# Modeled recognition of an archaeal SCP2 domain-containing protein by a nanobody

## The site around Leu101

Leu101 of the target is the greasy center of this site. It lies on a helix with Ala97, Met98 and Leu100. A second helical stretch supplies Ala114, Leu115, Thr116 and Thr118, and a loop carrying Lys111 borders the site. The target is an SCP2 domain-containing protein from Archaea, and the binder is a nanobody.

Target sequence: MVKYLSTEWAEQAKKKILTELDKAKDLKNMNASLLNVVQNVPPDNKTVYFYFKFVDGNLEELITGSDESIKQKNAEFTITGDYTTFVKISDGTTSSAMALLKGRVKLAGNKMKALTITKPIDTFNACIKKIETEY

Starting binder sequence: QVKLEESGGGLVQAGRSLRLSCAASEHLSNLLLMGWFRQAPGKERESVAVINLYSGSTSYADSVKGRFTISRDNAKKTLYLQMNSLKPEDTAVYYCAALDASSGFKTSWGQGTQVTVSS

The predicted pose of the binder on its target:
Amino acid sequence: MVKYLSTEWAEQAKKKILTELDKAKDLKNMNASLLNVVQNVPPDNKTVYFYFKFVDGNLEELITGSDESIKQKNAEFTITGDYTTFVKISDGTTSSAMALLKGRVKLAGNKMKALTITKPIDTFNACIKKIETEY
Amino acid sequence: QVKLEESGGGLVQAGRSLRLSCAASEHLSNLLLMGWFRQAPGKERESVAVINLYSGSTSYADSVKGRFTISRDNAKKTLYLQMNSLKPEDTAVYYCAALDASSGFKTSWGQGTQVTVSS
């Protein structure tokens, strides 16, 4: 098991994506970058960032950490919310769609692009949920 | 901002079925997500079902899985909730919700429709 949002967790996420997902079939040759802003992360209640970028369905970058330089990556989409909500999404207690619709997380980014990437993002999220994660 | 209007609520006996409708003021292709929520007296509003309008993916609360079905009709700009095998604990005001991509991803809510399930 690896700690949620740790460097080890990020490395496991990269590995699963590279070994389990096809760039065209599963990821639809997606070009997208997304920053998850996870607030109030234990024990220090700090903000932890989770950033990823795909170019033509290839994972170009996936990083986690508290460093503000991660925030400066100019992601096309930002999802912001509390740690407890992200844990519930990650462990399957709720869906990201339910959390978004209820207002537990906030999405920012281009509306037309969001419509086109929902399927490959759902596939990405389903893949990383398979990581044996400690919360 | 999209306007939502629920209909189809009412009083029904346990074990029976009811279908809720939610009419949207604009084409569903302009929305990212739609869903049904419910609120019983003295309780917090809870998720019932959500559909991603682009991918077609659905998600349900555990308490309604296998009994409720979310669906949509794009031509009629309408979201549906088919509620089968109703139980008294399904009694609540049911709300339609939509995440409008064009309004900065703000959630719009309907005014609700009452569903009362008698034993």
């Amino acid at each position: 098991m690896v700690k949620y949002l740790s460097t080890e967790w990020a490395e496991q996420a990269k590995k699963k994506i590279l070994t389990e997902l096809d760039k065209a079939k599963d990821l639809k040759n997606m070009n997208a970058s997304l920053l998850n802003v996870v607030q109030n992360v234990p024990p220090d209640n700090k903000t932890v960032y989770f950033y990823f970028k795909f170019v033509d369905g290839n994972l170009e970058e996936l990083i986690t950490g508290s460093d503000e330089s991660i925030k400066q990556k100019n992601a096309e989409f930002t999802i912001t919310g509390d740690y407890t909500t992200f844990v519930k999404i990650s462990d399957g207690t709720t869906s990201s769609a339910m959390a978004l619709l209820k207002g537990r997380v906030k999405l920012a980014g281009n509306k037309m692009k969001a419509l086109t990437i929902t399927k490959p993002i759902d596939t990405f999220n389903a893949c990383i949920k398979k990581i044996e994660t400690e919360y | 901002q999209v306007k939502l209007e629920e209909s189809g609520g009412g009083l029904v006996q346990a074990g029976r079925s009811l279908r809720l409708s939610c009419a949207a003021s604009e084409h569903l292709s302009n929305l990212l997500l739609m869903g049904w929520f419910r609120q019983a007296p003295g309780k917090e509003r809870e998720s019932v079902a959500v559909i991603n309008l682009y991918s077609g993916s659905t998600s349900y609360a555990d308490s309604v899985k296998g009994r409720f079905t979310i669906s949509r009709d794009n031509a009629k700009k309408t979201l549906y909730l088919q509620m089968n095998s109703l139980k008294p604990e399904d009694t609540a005001v049911y709300y339609c919700a939509a995440l409008d991509a064009s309004s900065g991803f703000k959630t719009s809510w309907g005014q609700g429709t009452q569903v009362t399930v008698s034993s």

Residues are numbered sequentially along each chain, not by an antibody scheme. Both the complexes and the verdicts on binding come from computer models, not from measurements.

In the starting model, the binder's Leu33, Phe37, Val50, Ala97 and Thr107 all meet target Leu101. Leu32 and Tyr54 cover Leu115, while Phe105 spans Leu107, Lys111 and Ala114. Each trial below alters the working design, meaning the best one so far.

## CDR1 against the Leu101 helix

Trial 1 combines L33P + S57T. Leu33, in CDR1, rests against target Ala97, Leu100 and Leu101; Ser57, in CDR2, only grazes Asp122. The pair is computed to be unfavorable, so the working design stays unchanged. Pro33 keeps Ala97 and Leu101 but loses Leu100, and Thr57 has no steady contact. Elsewhere, Phe37 gains Met98, the backbone hydrogen bond from Arg45 to Lys102 disappears, and the binder's Ala97 leaves Leu101. Proline's rigidity may suit this loop poorly, though the two mutations are not separated.

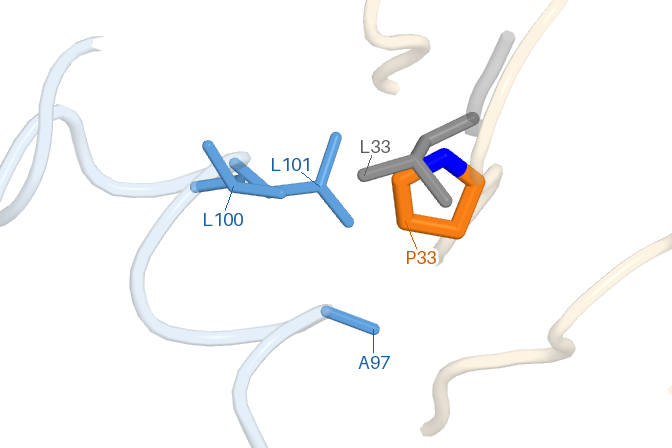
Close-up of L33P, with the old side chain in gray, the new one in orange and target residues Ala97, Leu100 and Leu101 in blue. Dashes in these pictures mark polar contacts in a single prediction; only those that persist from model to model count as bonds in the text.

Trial 2 makes G104L in CDR3, where Gly104 lightly touches target Leu107. This single mutation is computed to be strongly unfavorable and is not kept. Leu104 makes no steady contact with the target, and the contacts do not explain so large a drop. One possibility is that the loop needs glycine's flexibility.

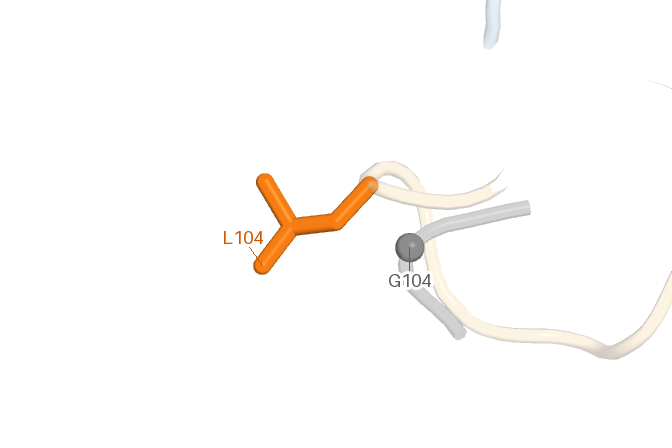
Close-up of G104L, with no target residue near enough to be drawn.

Trial 3 joins L31M + L32V + T107I. Leu31 brushes target Leu115, and Leu32 packs firmly against it. In CDR3, the side chain of Thr107 hydrogen-bonds to the backbone of Leu101 and also packs there. The trio is computed to be strongly unfavorable, and the working design stands. The model gives no reliable placement, so new contacts cannot be read. Isoleucine cannot make threonine's side-chain hydrogen bond, which may contribute, but the trial does not isolate it.

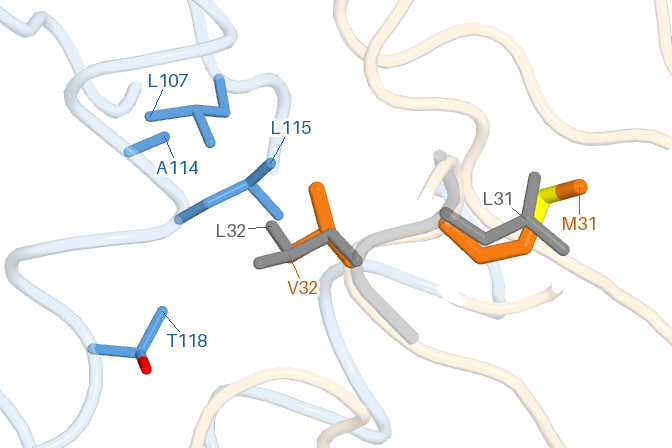
Close-up of L31M and L32V, laid onto the earlier design's pose, near target Leu107, Ala114, Leu115 and Thr118.

## The Lys111 loop and the CDR2 floor

Trial 4 tests S102R in CDR3, where Ser102 packs against target Lys111. The change is computed to be neutral, and the serine is retained. Arg102 merely skims Lys111. Both side chains are positively charged, so a closer approach probably offers little reward.

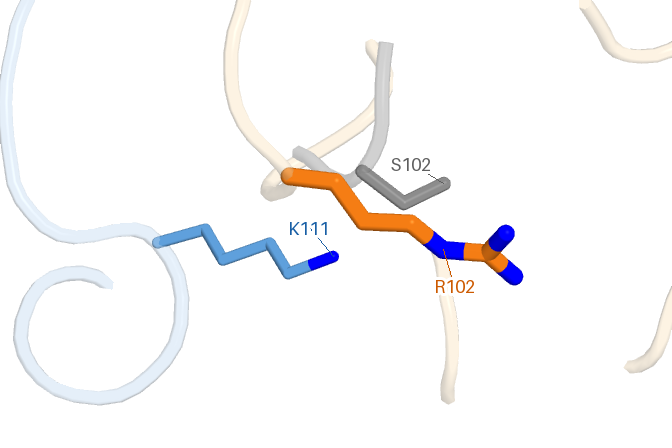
Close-up of S102R beside target Lys111.

Trial 5 brings together V50K + F105L + T107S. Val50, in CDR2, sits on target Ala97, Met98 and Leu101. Phe105 covers Leu107, Ala108, Gly109, Lys111 and Ala114, while Thr107 bonds to and packs on Leu101. The combination is computed to be strongly unfavorable and is dropped. No dependable pose emerges. A lysine among hydrophobic target residues is a plausible cause, but the other two changes may matter as much.

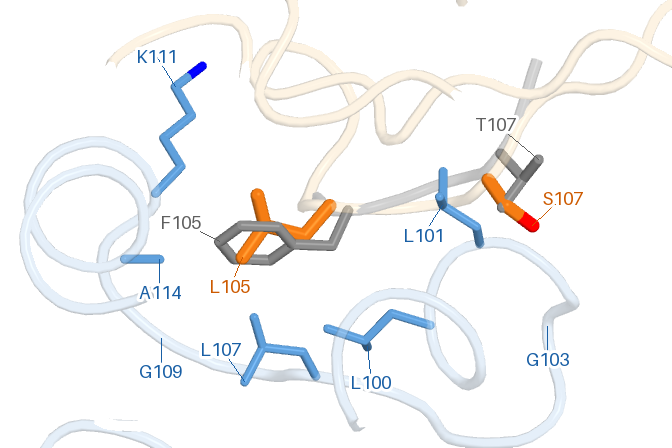
Close-up of F105L and T107S, with target Leu100, Leu101, Gly103, Leu107, Gly109, Lys111 and Ala114.

Trial 6 revisits two of these positions with V50R + Y54M + F105I. Val50 and Phe105 have the contacts just described, and Tyr54 in CDR2 lies on target Leu115 and Thr116. This set, too, is computed to be strongly unfavorable, and the working design is unaltered. Again the complex is too uncertain for contacts to be assigned. The set puts a charge on the hydrophobic floor and removes two aromatic rings; any of these changes could be responsible.

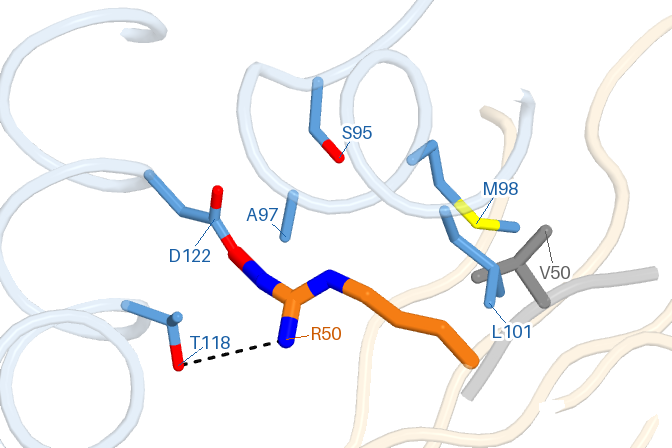
Close-up of V50R, with target Ser95, Ala97, Met98, Leu101, Thr118 and Asp122.

## CDR1 around Leu115

Trial 7 applies L32F + L53V + A101P. Leu32 packs on target Leu115, Leu53 has no steady partner, and Ala101 in CDR3 packs on Lys111. Together the mutations are computed to be neutral, and none is adopted. Phe32 keeps Leu115 and adds Thr118, Val53 remains without a partner, and Pro101 still covers Lys111. Tyr54, however, loses Thr116, so a gain and a loss may roughly cancel.

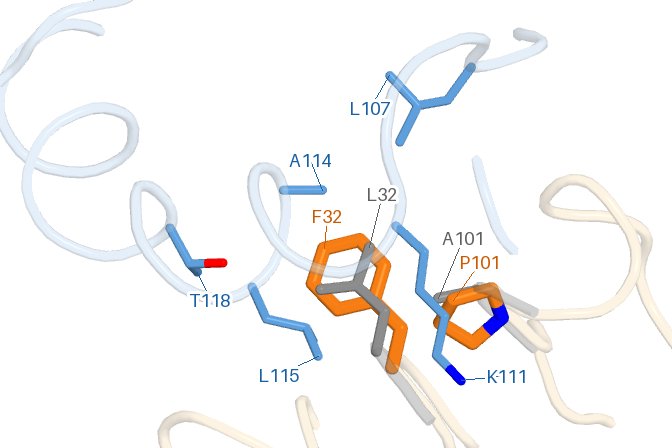
Close-up of L32F and A101P, with target Leu107, Lys111, Ala114, Leu115 and Thr118.

Trial 8 is S29F, at a CDR1 serine that just reaches target Leu115. It is computed to be neutral, and Ser29 remains. Phe29 touches Leu115 as lightly as serine did, so its extra size apparently finds no new surface at this edge.

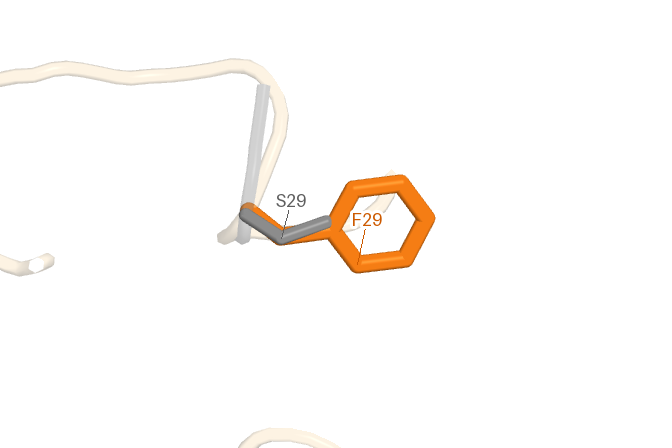
Close-up of S29F, with no target residue near enough to be drawn.

Trial 9 pairs L31T + G35S. Leu31 grazes target Leu115, and Gly35 grazes Leu101. The pair is computed to be strongly unfavorable and is set aside. No trustworthy pose results. Serine is larger than glycine and may crowd position 35, but the smaller, more polar Thr31 could also contribute.

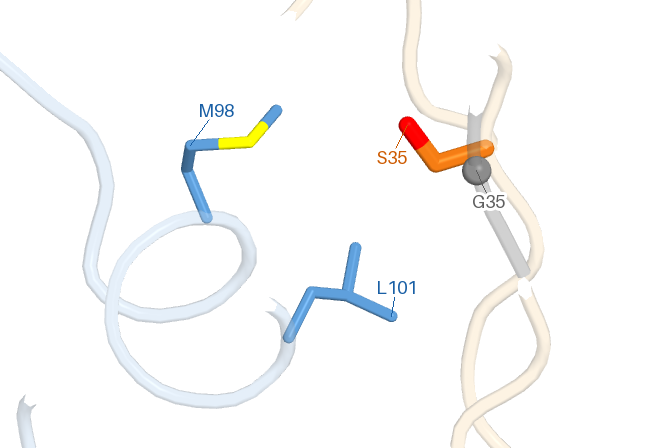
Close-up of G35S, with target Met98 and Leu101.

## Where CDR1 meets CDR3

Trial 10 introduces L31F + L33Y + S102Y. Leu31 skims target Leu115, Leu33 packs on Ala97, Leu100 and Leu101, and Ser102 packs on Lys111. The trio is computed to be favorable and becomes the working design. Phe31 still only skims Leu115, Tyr33 holds Ala97 and Leu101 without Leu100, and Tyr102 turns to Met112. The binder's Leu99 gains Leu101 as its Ala97 loses it. Added aromatic surface may help, but credit cannot be divided among the three.

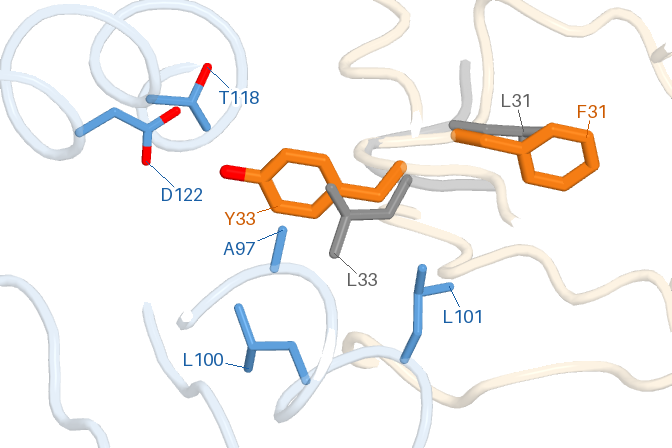
Close-up of L31F and L33Y, with target Ala97, Leu100, Leu101, Thr118 and Asp122.

Trial 11 places L32F in this new background, where Leu32 packs on target Ala114, Leu115 and Thr118. Here it is computed to be strongly unfavorable, so Leu32 stays. Phe32 preserves all three contacts, and Trp109 gains Lys102, but Leu99 loses both Leu100 and Leu101. The bulkier ring may disturb neighboring CDR3. In trial 7 the same residue was tolerated, in a different background and alongside other changes, so its effect seems to depend on context.

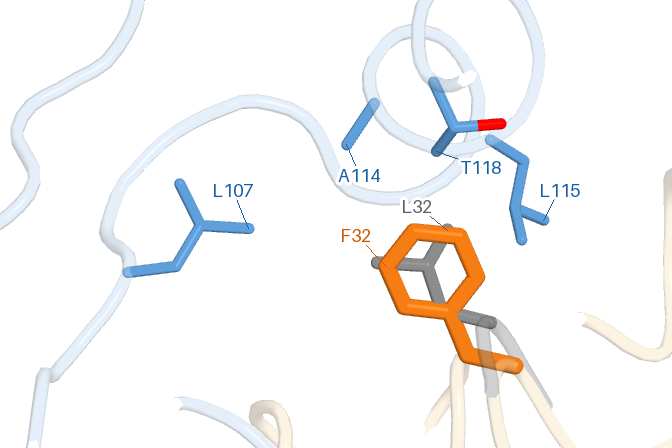
Close-up of L32F in the updated design, with target Leu107, Ala114, Leu115 and Thr118.

Trial 12 combines L32Y + Y33L + Y102S, the last two restoring starting residues. Leu32 contacts target Ala114, Leu115 and Thr118; Tyr33 contacts Ala97 and Leu101; Tyr102 contacts Met112. The result is computed to be unfavorable, and the working design is kept. Tyr32 packs on Leu100 and Leu115 and hydrogen-bonds to Thr118, while Leu33 regains Leu100 alongside Ala97 and Leu101. Ser102 only brushes Lys111. The binder's Ala97 gains Leu101 and Trp109 gains Lys102, but Leu99 loses Leu101 and Phe105 loses Ala114. Losing the aromatic residue at 102 may outweigh the CDR1 gains, although the trial cannot prove it.

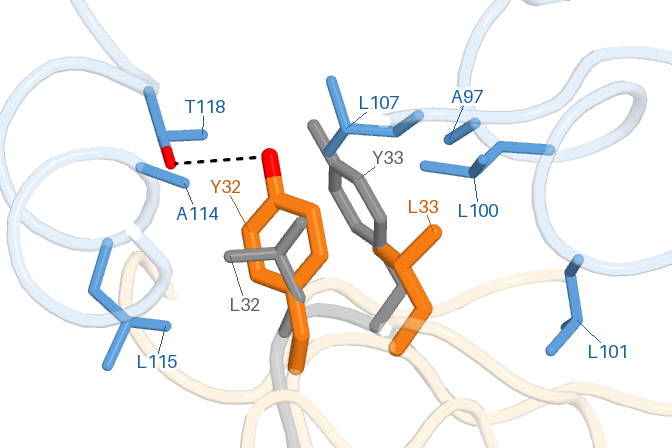
Close-up of L32Y and Y33L, with target Ala97, Leu100, Leu101, Leu107, Ala114, Leu115 and Thr118.

Trial 13 adds S59T + A101R. Ser59, in CDR2, barely meets target Ser95 and Met98, and Ala101 barely meets Lys111. The pair is computed to be favorable and is carried forward. Thr59 now packs on Met98. Arg101 packs on Lys111 and Leu115, and its side chain hydrogen-bonds to the backbone of Lys111. Tyr102 shifts from Met112 to Lys111, and Leu99 loses Leu101. Arginine's length and polarity plausibly account for its new contacts, but the share owed to Thr59 is unknown.

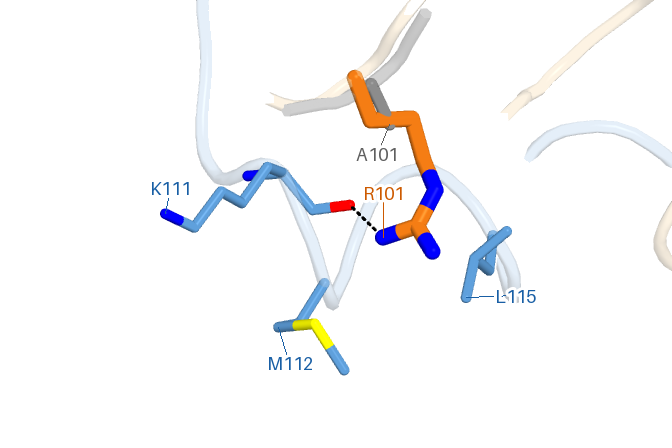
Close-up of A101R, with target Lys111, Met112 and Leu115.

## The CDR2 rim and the CDR3 base

Trial 14 changes one residue, S55T, at a CDR2 position that lightly touches target Lys119. It is computed to be favorable and enters the working design. Thr55 grazes Thr118 instead, while Leu32 loses Ala114 and Tyr33 loses Thr118. These contacts do not explain the gain; threonine's extra methyl group may help in a way they do not capture.

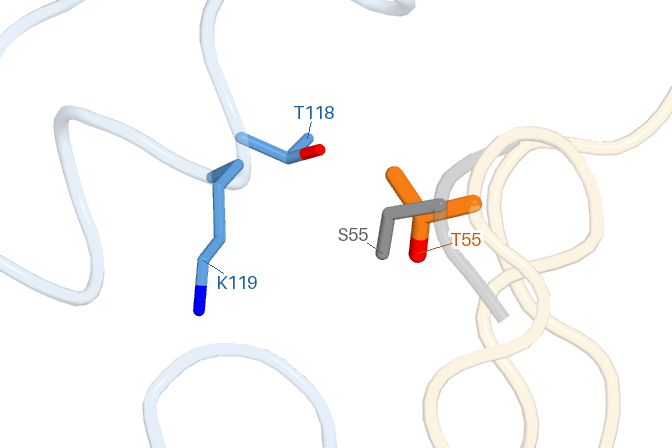
Close-up of S55T, with target Thr118 and Lys119.

Trial 15 tries A97M + Y102E. The binder's Ala97 packs on target Leu101, and Tyr102 packs on Lys111. The pair is computed to be strongly unfavorable and is rejected. The model finds no credible pose. Methionine may be too large for alanine's place; glutamate's charge, though opposite to that of Lys111, evidently does not rescue the pair.

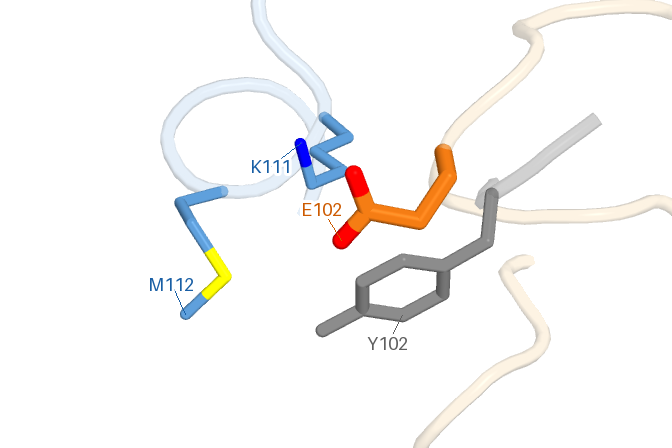
Close-up of Y102E, laid onto the earlier design's pose, with target Lys111 and Met112.

Trial 16 combines Y33L + T55S + L99R, the first two being returns to starting residues. Tyr33 packs on target Ala97, Thr55 grazes Thr118, and Leu99 packs on Leu100. The set is computed to be strongly unfavorable, leaving the working design in place. Leu33 covers Ala97, Leu100 and Leu101, Ser55 still grazes Thr118, and Arg99 packs on Leu100 while its side chain bonds to that residue's backbone. Yet Leu32 loses Thr118, and Arg101 loses both Leu115 and its hydrogen bond to Lys111. A charged residue at 99 may upset the hydrophobic packing, but the cause remains shared.

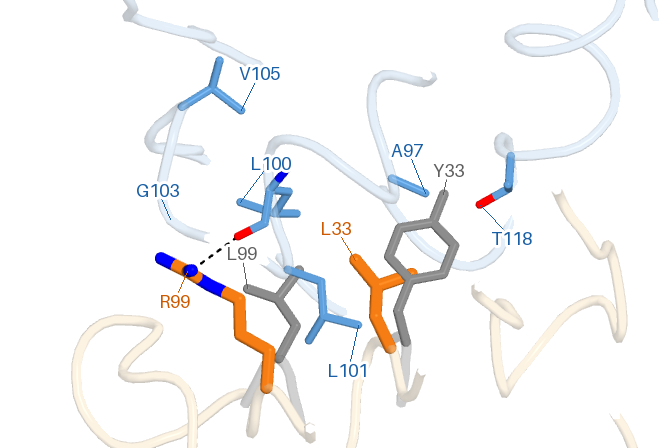
Close-up of Y33L and L99R, with target Ala97, Leu100, Leu101, Gly103, Val105 and Thr118.

Trial 17 makes T55N, where Thr55 grazes target Thr118. It is computed to be neutral, and threonine stays. Asn55 touches Thr118 and Lys119, both lightly, so this exposed rim seems to accept either small polar residue.

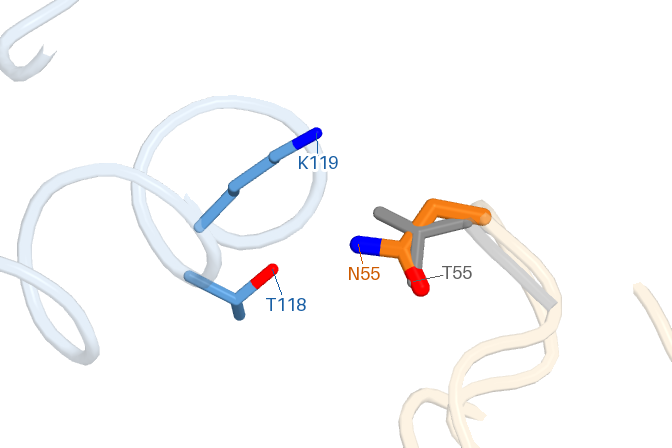
Close-up of T55N, with target Thr118 and Lys119.

Trial 18 tests Y54R alone, replacing the tyrosine that packs on target Leu115 and Thr116. It is computed to be strongly unfavorable, and Tyr54 is retained. No secure pose is found for Arg54. Exchanging an aromatic ring for a charged chain probably suits Leu115 poorly.

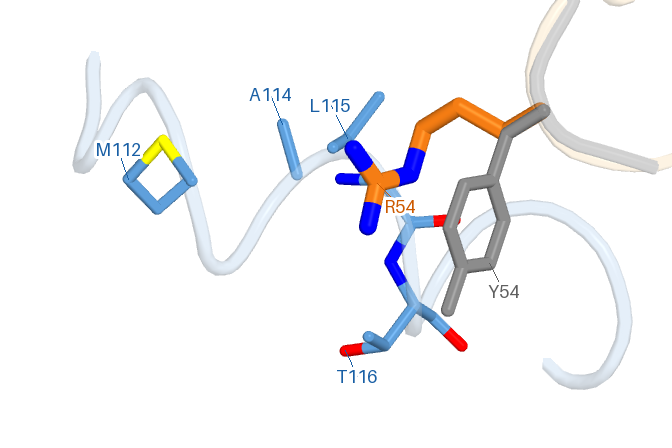
Close-up of Y54R, laid onto the earlier design's pose, with target Met112, Ala114, Leu115 and Thr116.

## The assembled interface

The best design overall is the one reached in trial 14. It carries L31F + L33Y + S55T + S59T + A101R + S102Y and is computed to be strongly favorable relative to the start.

Final binder sequence: QVKLEESGGGLVQAGRSLRLSCAASEHLSNFLYMGWFRQAPGKERESVAVINLYTGSTTYADSVKGRFTISRDNAKKTLYLQMNSLKPEDTAVYYCAALDRYSGFKTSWGQGTQVTVSS

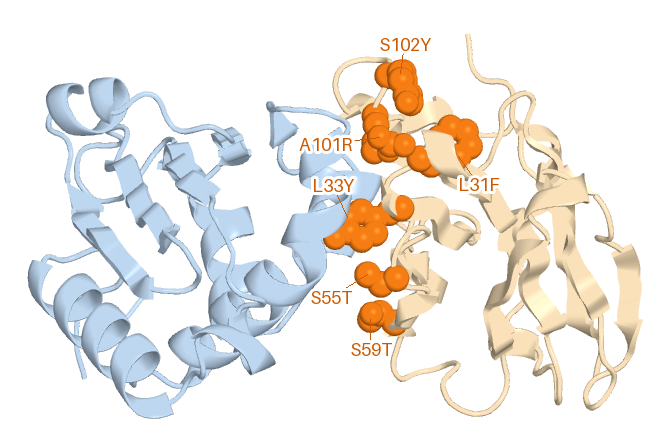
The whole final complex, with the target in pale blue, the binder in pale orange and the side chains that differ from the start as orange spheres.

## What this target wants from a binder

The predictions favor a hydrophobic center with selective polar contacts around it. Against target Leu101 and its helix, Val50 and a small Ala97 fit the modeled interface, and Leu99 covers Leu100. Charge at 50 or 99, or bulk at 97, appears only in losing combinations, so caution is sensible but the individual effects are unproven. Thr107 offers both packing and a side-chain hydrogen bond; its replacements also fail only in company.

Over Leu115, Tyr54 has the clearest support, since arginine alone is strongly unfavorable. Leu32 is the safer choice in the improved background, where phenylalanine alone is harmful. Tyr33 belongs to the favored set, and both returns to leucine accompany losses, even though leucine touches more of the helix.

Near Lys111, the predictions favor Arg101 with Tyr102, and a broad aromatic Phe105 beside them. Gly104 should stay: leucine there is strongly unfavorable by itself. At the CDR2 rim, Thr55 improves on serine, asparagine does equally well, and Thr59 adds contact with Met98. The main things to avoid are charge on the hydrophobic floor, bulk in tight loop positions, and judging a mutation by its contact count alone.